Scientist: The target is the uncharacterized isomerase mll1393 from Mesorhizobium japonicum: MQTRNYLLYDVFTTERLAGNPLAVVLDCKGLDTIAMQAIAREFNLSETVFVLPPDNPKHKNRIRIFTPDYEMPFAGHPTVGSAIALAELAGESGAGIFVLEENIGPVRCAVSRHDGAAFAEFDLAKLPEPLQLEADPQAIGAALGLAPHEIGFENHRVAFWSAGVPYVTIPVANLEAAGRIRLDNQAWSELAPRKSEWAFASPYVYCRETVNHESAFHVRMIVPGTPSYEDPATGSAAAAFAGAIMHFDAPTDGISQLWIEQGLEMGRPSRIRLELTVQGGKLASARIGGHAVKVADGKLFI

The starting binder is a nanobody, numbered sequentially rather than by an antibody scheme: ELQLVESGGGLVQAGGSLTVSCAASGFQFNRYAMGWSRQAPGKERELVAGINSGGSTYYADTVKGRFTISRDNAKNTLYLQMNSLKPEDTAMYYCARDNYGTYDYPYFDYWGQGTQVTVSG

Folding the sequences together gives this model.
Amino acid sequence: MQTRNYLLYDVFTTERLAGNPLAVVLDCKGLDTIAMQAIAREFNLSETVFVLPPDNPKHKNRIRIFTPDYEMPFAGHPTVGSAIALAELAGESGAGIFVLEENIGPVRCAVSRHDGAAFAEFDLAKLPEPLQLEADPQAIGAALGLAPHEIGFENHRVAFWSAGVPYVTIPVANLEAAGRIRLDNQAWSELAPRKSEWAFASPYVYCRETVNHESAFHVRMIVPGTPSYEDPATGSAAAAFAGAIMHFDAPTDGISQLWIEQGLEMGRPSRIRLELTVQGGKLASARIGGHAVKVADGKLFI
Amino acid sequence: ELQLVESGGGLVQAGGSLTVSCAASGFQFNRYAMGWSRQAPGKERELVAGINSGGSTYYADTVKGRFTISRDNAKNTLYLQMNSLKPEDTAMYYCARDNYGTYDYPYFDYWGQGTQVTVSG
């Protein structure tokens, strides 16, 4: 019988029992893909990370990221959570920069302390790009259980953006409208663009009104299905949303840092920091970041 | 009301061929991935074949090269052509539809009542 230690972190939060949970399994050399997939199914979290030695000795580690059903090439909260967990295991208390090797490629992570808590961020490998959307904005509102006048605010309109994973970005009038959304799966399936060969893009609902005064936007991301699933904190959607922010808000040149609140309605409050570097009116680079806190650790008997 | 009605099952000799079909209603058929699953007595249900809205296909290793999935979007009908049938292909065959495009791989949650295929040795 072999054992592996694991850590349980809540990501995109400074508070335990909030944010997006992550299991981090340590010392995974010698585990095959079937074993990793079985362990990820056992945890039954959004993702489980498996820590491996790096292929390049100058890099911190290699990580593999699994949902309960399949392996992912990259995911936002697993990267943030892993970066923080690995830095804390090494006893690193100050600012640091290292590379995590992921199936998508090397990911440069910056770890630091921010507001007295562990914080990590990484550069987006791909900046957001607009995609064509044929759907009627009123039909999208109806699929969410909202009236047409509740779709949009200021100059913000429904759009389709991707920084790797595409999302339908849907501005809504205020917190009250955001709180009332109810996804009609059939109506959504009739109008939604595809994110991939097998799946429809998910709605990413946002408004300018926020619960926390430090937040720039309040968001919700709902995956269609029976039952539908609301994600507590969606890094890939925040990356796509950077495109909508650049297009509609047109931030001035320089560095802008925005906090995006998510997960409040589903009961796991989360905060994602989006950093935008704007040069000549265009997005030059972007970062996704956030806090994470250790919740538990333990030992797997495998 | 979502309905998936299978037909075309029956008794067939090993090495023979059979086509099962599925009539679908109550949803926009052309928008959804469709598939076939089967369940033999005492065994778990297994995914046999899938086809997405654009025509891309998936097959379980146990049926590759022998089975062909197809769809007719104008008739809201799904087909499974089964060739070179073996006794181990004996099962109840279920028409299946995806769960509103939730997963980025073939995964089907909605089932018909099934049609029995029995392959005699």
């Amino acid at each position: 019988m072999q054992t592996r230690n694991y850590l349980l972190y809540d990501v995109f939060t400074t508070e335990r029992l909030a944010g997006n949970p992550l299991a981090v399994v340590l010392d995974c050399k010698g585990l095959d893909t079937i074993a990793m997939q079985a362990i990820a199914r056992e945890f039954n979290l959004s993702e489980t990370v498996f820590v491996l030695p790096p292929d390049n000795p100058k890099h911190k580690n290699r990580i593999r990221i699994f949902t309960p059903d399949y392996e992912m090439p990259f995911a936002g909260h697993p990267t943030v959570g892993s970066a923080i967990a690995l830095a804390e295991l090494a006893g690193e208390s100050g600012a640091g920069i290292f590379v995590l090797e992921e199936n998508i490629g090397p990911v440069r992570c910056a770890v630091s302390r921010h507001d007295g808590a562990a914080f990590a961020e990484f550069d987006l490998a791909k900046l957001p790009e607009p995609l064509q959307l044929e759907a009627d904005p009123q039909a999208i509102g109806a699929a969410l259980g909202l009236a047409p006048h509740e779709i949009g605010f200021e100059n913000h309109r429904v759009a389709f953006w991707s920084a790797g994973v595409p999302y339908v970005t849907i501005p809504v009038a205020n917190l009250e409208a955001a709180g009332r959304i109810r996804l009609d799966n059939q109506a959504w399936s009739e109008l939604a663009p595809r994110k991939s060969e097998w799946a429809f893009a998910s709605p990413y609902v946002y408004c300018r009104e926020t619960v926390n005064h430090e937040s720039a936007f309040h968001v919700r991301m709902i995956v269609p299905g029976t039952p539908s699933y609301e994600d507590p904190a969606t890094g890939s959607a925040a990356a796509a949303f950077a495109g909508a922010i650049m297009h509609f808000d047109a931030p001035t040149d320089g560095i802008s840092q925005l906090w995006i609140e998510q997960g409040l309605e589903m009961g796991r409050p989360s905060r994602i920091r989006l950093e935008l570097t704007v040069q000549g009116g265009k997005l030059a680079s972007a970062r996704i970041g956030g806090h994470a806190v250790k919740v538990a650790d333990g030992k797997l008997f495998i | 009301e979502l309905q998936l009605v299978e037909s075309g099952g029956g008794l067939v000799q090993a090495g023979g061929s059979l086509t099962v079909s599925c009539a679908a209603s109550g949803f926009q058929f052309n928008r959804y991935a469709m598939g076939w699953s089967r369940q033999a007595p005492g065994k778990e249900r297994e995914l046999v074949a899938g086809i997405n809205s654009g025509g891309s296909t998936y097959y379980a290793d146990t049926v590759k090269g022998r089975f062909t999935i197809s769809r007719d979007n104008a008739k809201n009908t799904l087909y499974l052509q089964m060739n070179s049938l073996k006794p181990e292909d004996t099962a109840m065959y279920y028409c299946a539809r995806d769960n509103y495009g939730t997963y980025d791989y073939p995964y089907f949650d909605y089932w018909g009542q099934g049609t029995q295929v029995t392959v005699s040795g």

Where does it sit?

Colleague: All structures and binding effects here are computed, not measured. The site spans target residues N185 to F200, a helix leading into a loop, along with V223 to Y229, D69 and Y70. The binder's CDR1 meets the helix, CDR2 lies against target E197 and W198, and CDR3 spreads across the site.

Scientist: Can you tell me whether N to L at binder position 52 damages the interface?

Colleague: Yes, predicted binding suffers greatly. In CDR2, N52 hydrogen-bonds to the side chain and backbone of target E197 and rests against W198. Leucine's side chain cannot form those bonds, which may matter, but the variant has no reliable pose. The starting design remains our baseline.

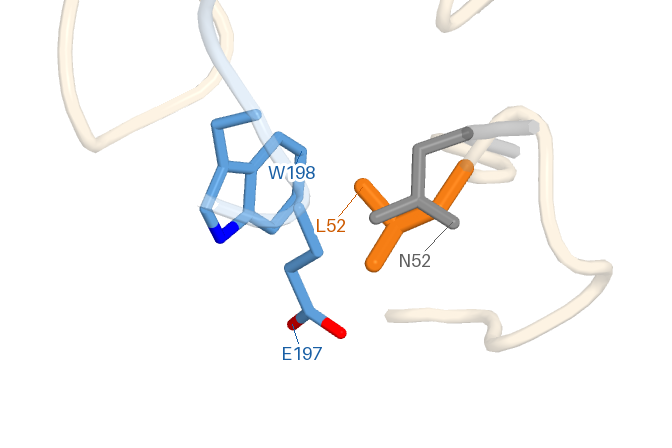
N to L at position 52, with the old side chain gray, the new one orange, and target E197 and W198 blue. Here and below, any dashes link polar atoms that lie close in one sampled model; the discussion ignores those that don't recur across predictions.

Scientist: Is the variant with R to H at position 31 predicted to bind less well than the baseline?

Colleague: Yes, far less well, by prediction. This CDR1 arginine bonds to the backbone of target S189 and A192, touches F200, and bonds to R194 through its own backbone. Histidine probably lacks the reach, though its placement is uncertain. R31 stays.

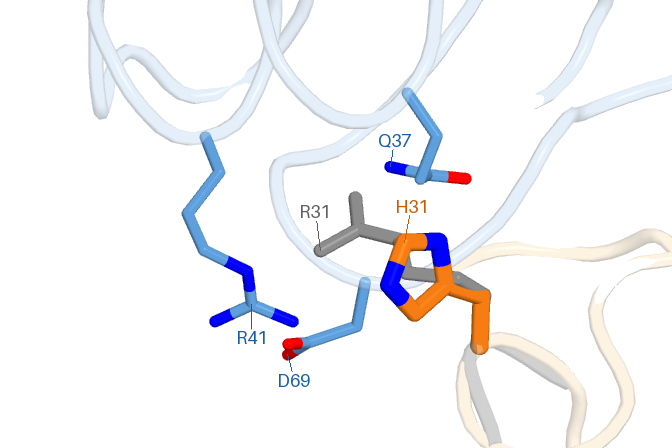
R to H at position 31, with the old binder overlaid on the new pose and target Q37, R41 and D69 drawn.

Scientist: Would N to S at position 52 be a step backward?

Colleague: No, a predicted step forward. Serine gives up the bond to the backbone of target E197 but keeps the one to its side chain, and nestles against both E197 and W198. A smaller polar residue seems to fit better. S52 joins the baseline.

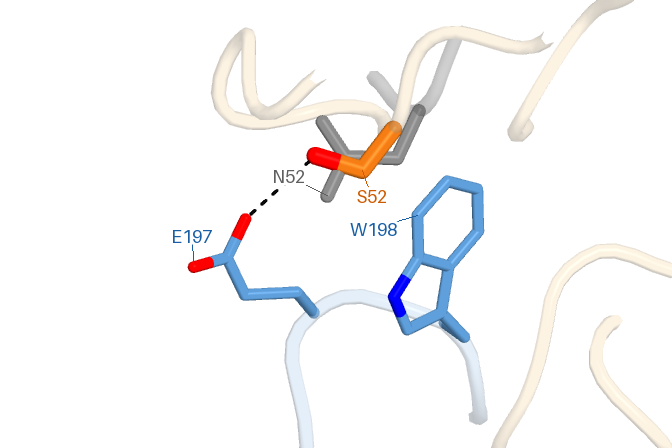
N to S at position 52, beside target E197 and W198.

Scientist: Does Y to P at position 103 enhance computed affinity?

Colleague: No, predicted affinity is sharply diminished. Y103, in CDR3, only grazes target D69, W198 and A199, so its contacts hardly explain the loss. Proline restricts the backbone and may distort the loop, but no dependable pose confirms that. Y103 is kept.

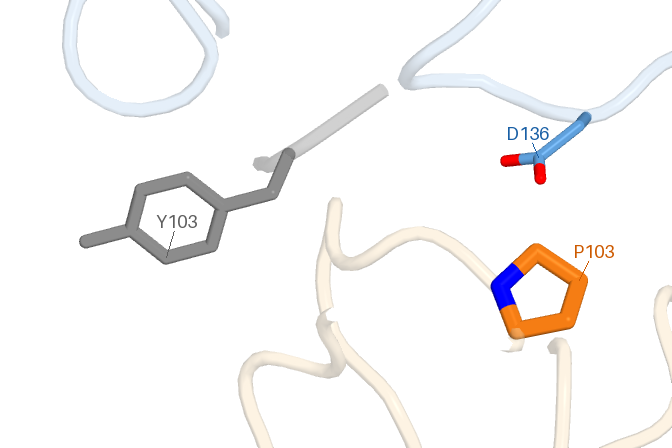
Y to P at position 103, with the old binder overlaid on the new pose and target D136 drawn.

Scientist: Would weaker binding be expected from Y to V at position 110?

Colleague: Yes, much weaker binding is predicted. Y110, at the end of CDR3, hydrogen-bonds to target T226. Valine is short and lacks a hydroxyl, so that link is presumably lost, although the variant's pose is unresolved. The tyrosine stays.

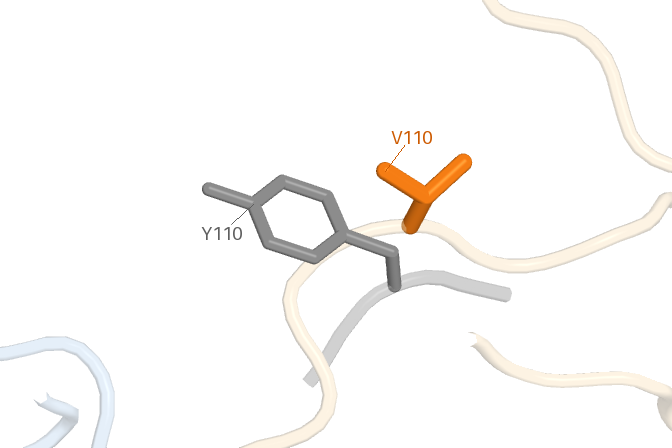
Y to V at position 110, with the old binder overlaid on the new pose and no target residue near enough to draw.

Scientist: Does Q to S at position 28 damage the interface?

Colleague: No, binding likely holds. In CDR1, glutamine leans on target E190 in the helix, whereas serine hydrogen-bonds to it. The trade appears about even, and the baseline keeps Q28.

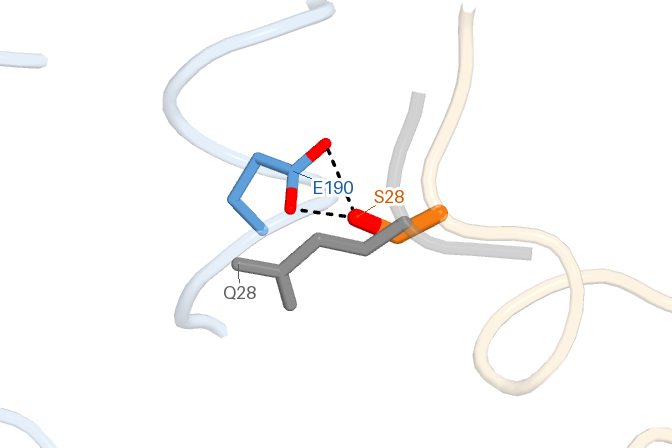
Q to S at position 28, beside target E190.

Scientist: Is the variant with Q to R at position 28 predicted to bind less well than the baseline?

Colleague: No, it is expected to bind about as well. Arginine lies against target E190 and bonds to its backbone, without forming a salt bridge. Binder R31 loses its own contact with E190, perhaps offsetting any gain. This replacement is not carried forward.

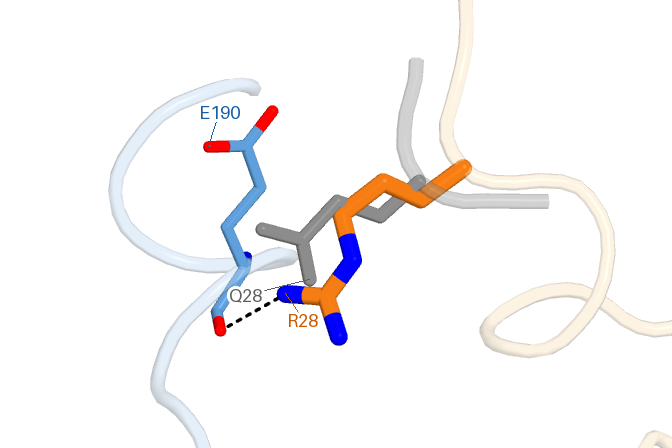
Q to R at position 28, beside target E190.

Scientist: Would S to F at position 52 be a step backward?

Colleague: Yes, modelled binding worsens severely. Serine bonds to target E197 and fits closely against it and W198. A phenyl ring offers no such bond and probably needs too much room, though this variant cannot be placed reliably. S52 remains.

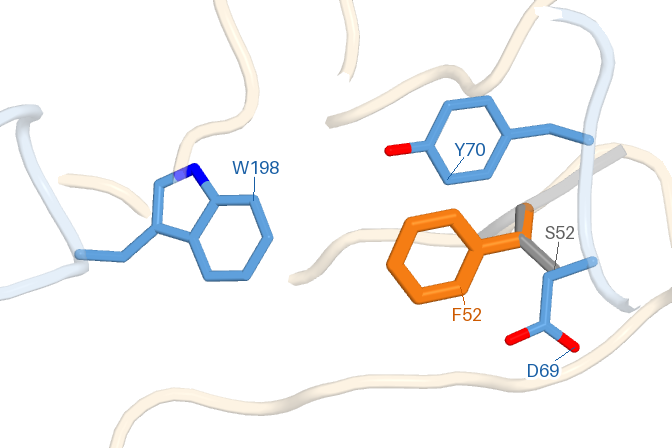
S to F at position 52, with the old binder overlaid on the new pose and target D69, Y70 and W198 drawn.

Scientist: Does Q to T at position 28 enhance predicted affinity over the baseline?

Colleague: Yes, computed affinity is enhanced. Threonine replaces glutamine's packing against target E190 with a hydrogen bond, while binder R31 stops touching E190. Serine also bonds there without benefit, so the bond alone is no explanation. Threonine's branched side chain may hold the hydroxyl or the loop steadier. T28 enters the baseline.

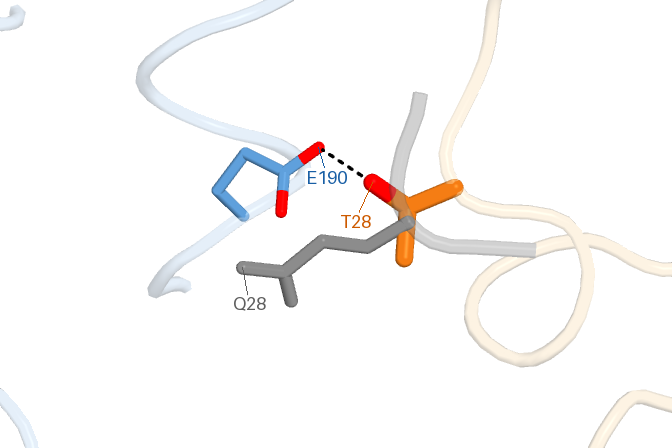
Q to T at position 28, beside target E190.

Scientist: Would weaker binding be expected from S to M at position 52?

Colleague: Yes, far weaker binding is predicted. Methionine touches target E197 and W198, as serine does, and binder R31 and Y100 gain contacts with the helix. However, hydrogen bonds disappear from binder S53, S56 and Y110 to target R194, E197 and T226, respectively. Taken with leucine and phenylalanine, this suggests that greasy bulk here disturbs the neighbouring fit. Serine stays.

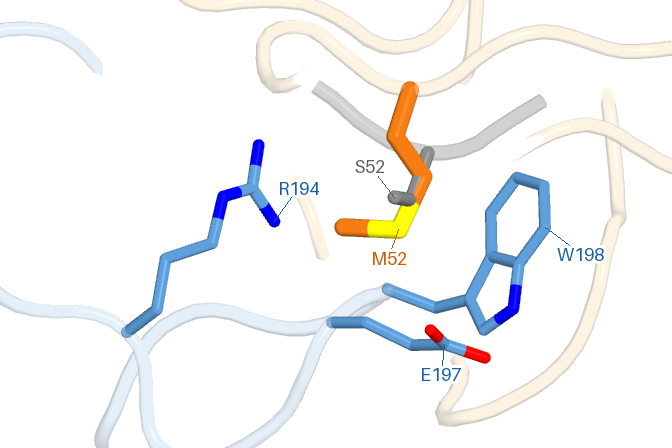
S to M at position 52, with target R194, E197 and W198.

Scientist: Can you tell me whether Y to R at position 107 harms the interface?

Colleague: It likely benefits binding. The CDR3 tyrosine has no consistent partner, whereas arginine forms a salt bridge with target D69. Binder Y105 also picks up a hydrogen bond to D69. A long, positive side chain seems well suited to this acidic loop residue, and R107 is carried forward.

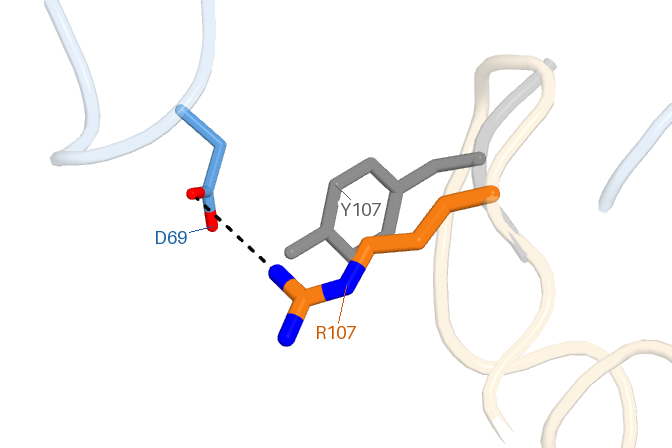
Y to R at position 107, beside target D69.

Scientist: Is the variant with T to W at position 102 expected to bind less well than that baseline?

Colleague: Yes, much less well, by prediction. T102, in CDR3, bonds to the backbone of target P224. Tryptophan instead covers target N185, P224, G225 and T226 and bonds to S189. Binder R31 and Y32 gain contacts with target E190, but Y32 loses its bond to S189, and binder N99 loses its hold on G225 and the T226 backbone. The ring apparently makes its contacts at its neighbours' expense. T102 stays.

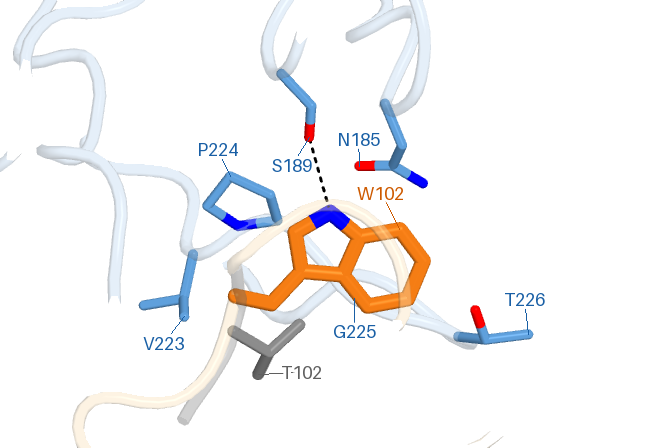
T to W at position 102, with target N185, S189 and V223 to T226.

Scientist: Would T to R at position 102 be a step backward?

Colleague: No, a step forward is predicted. Arginine keeps the bond to the backbone of target P224, lies against that proline, and adds a bond to the P227 backbone. Its flexible chain and hydrogen-bond donors plausibly suit this loop's carbonyls. R102 joins the baseline.

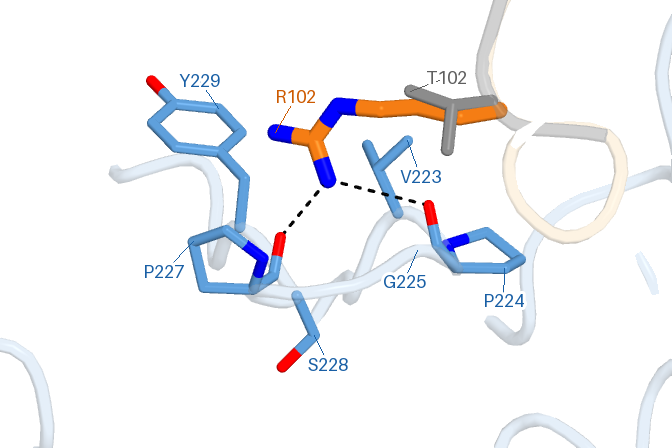
T to R at position 102, with target V223 to G225 and P227 to Y229.

Scientist: Does R to F at position 102 enhance predicted affinity?

Colleague: No, computed affinity is greatly diminished. The bonds to target P224 and P227 vanish, and the binder shifts. Phenylalanine settles against target Y70, M72, V165, Y167 and K195, its backbone bonding to Y70. CDR1 gains contacts with target E190, but binder Y32 and S53 lose their bonds to S189 and R194, and binder N99 leaves G225. As with tryptophan, new aromatic packing seems poor compensation. R102 remains.

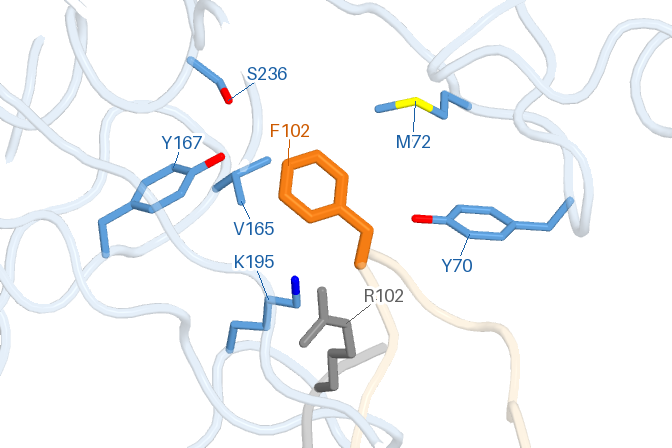
R to F at position 102, with the old binder overlaid on the new pose and target Y70, M72, V165, Y167, K195 and S236 drawn.

Scientist: Which variant ranks best overall?

Colleague: The one combining T28, S52, R102 and R107. It has a confidently modelled interface and is predicted to bind far better than the start: ELQLVESGGGLVQAGGSLTVSCAASGFTFNRYAMGWSRQAPGKERELVAGISSGGSTYYADTVKGRFTISRDNAKNTLYLQMNSLKPEDTAMYYCARDNYGRYDYPRFDYWGQGTQVTVSG

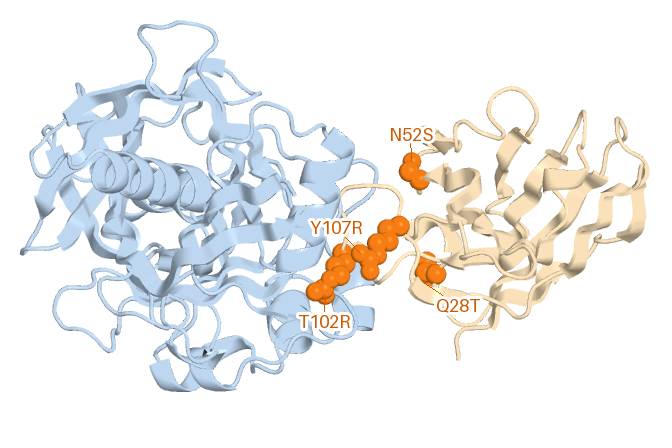
The final complex, with the target pale blue, the binder pale orange, and side chains that differ from the start as orange spheres.

Scientist: What does this target want from a binder?

Colleague: The predictions favor a network of polar contacts, with binder A33, S52, Y58 and P106 gathered around target W198. In CDR1, they favor threonine at 28 for target E190 and arginine at 31 to reach the target backbone. In CDR2, they favor a small polar residue at 52, beside target E197. In CDR3, they favor arginine at 102 for the backbone of target P224 and P227, arginine at 107 for D69, and tyrosine at 110 for T226.

They argue against hydrophobic bulk at 52, aromatic rings at 102, proline at 103, histidine at 31 and valine at 110. Extra packing appears to be a poor bargain here when it costs the surrounding hydrogen bonds.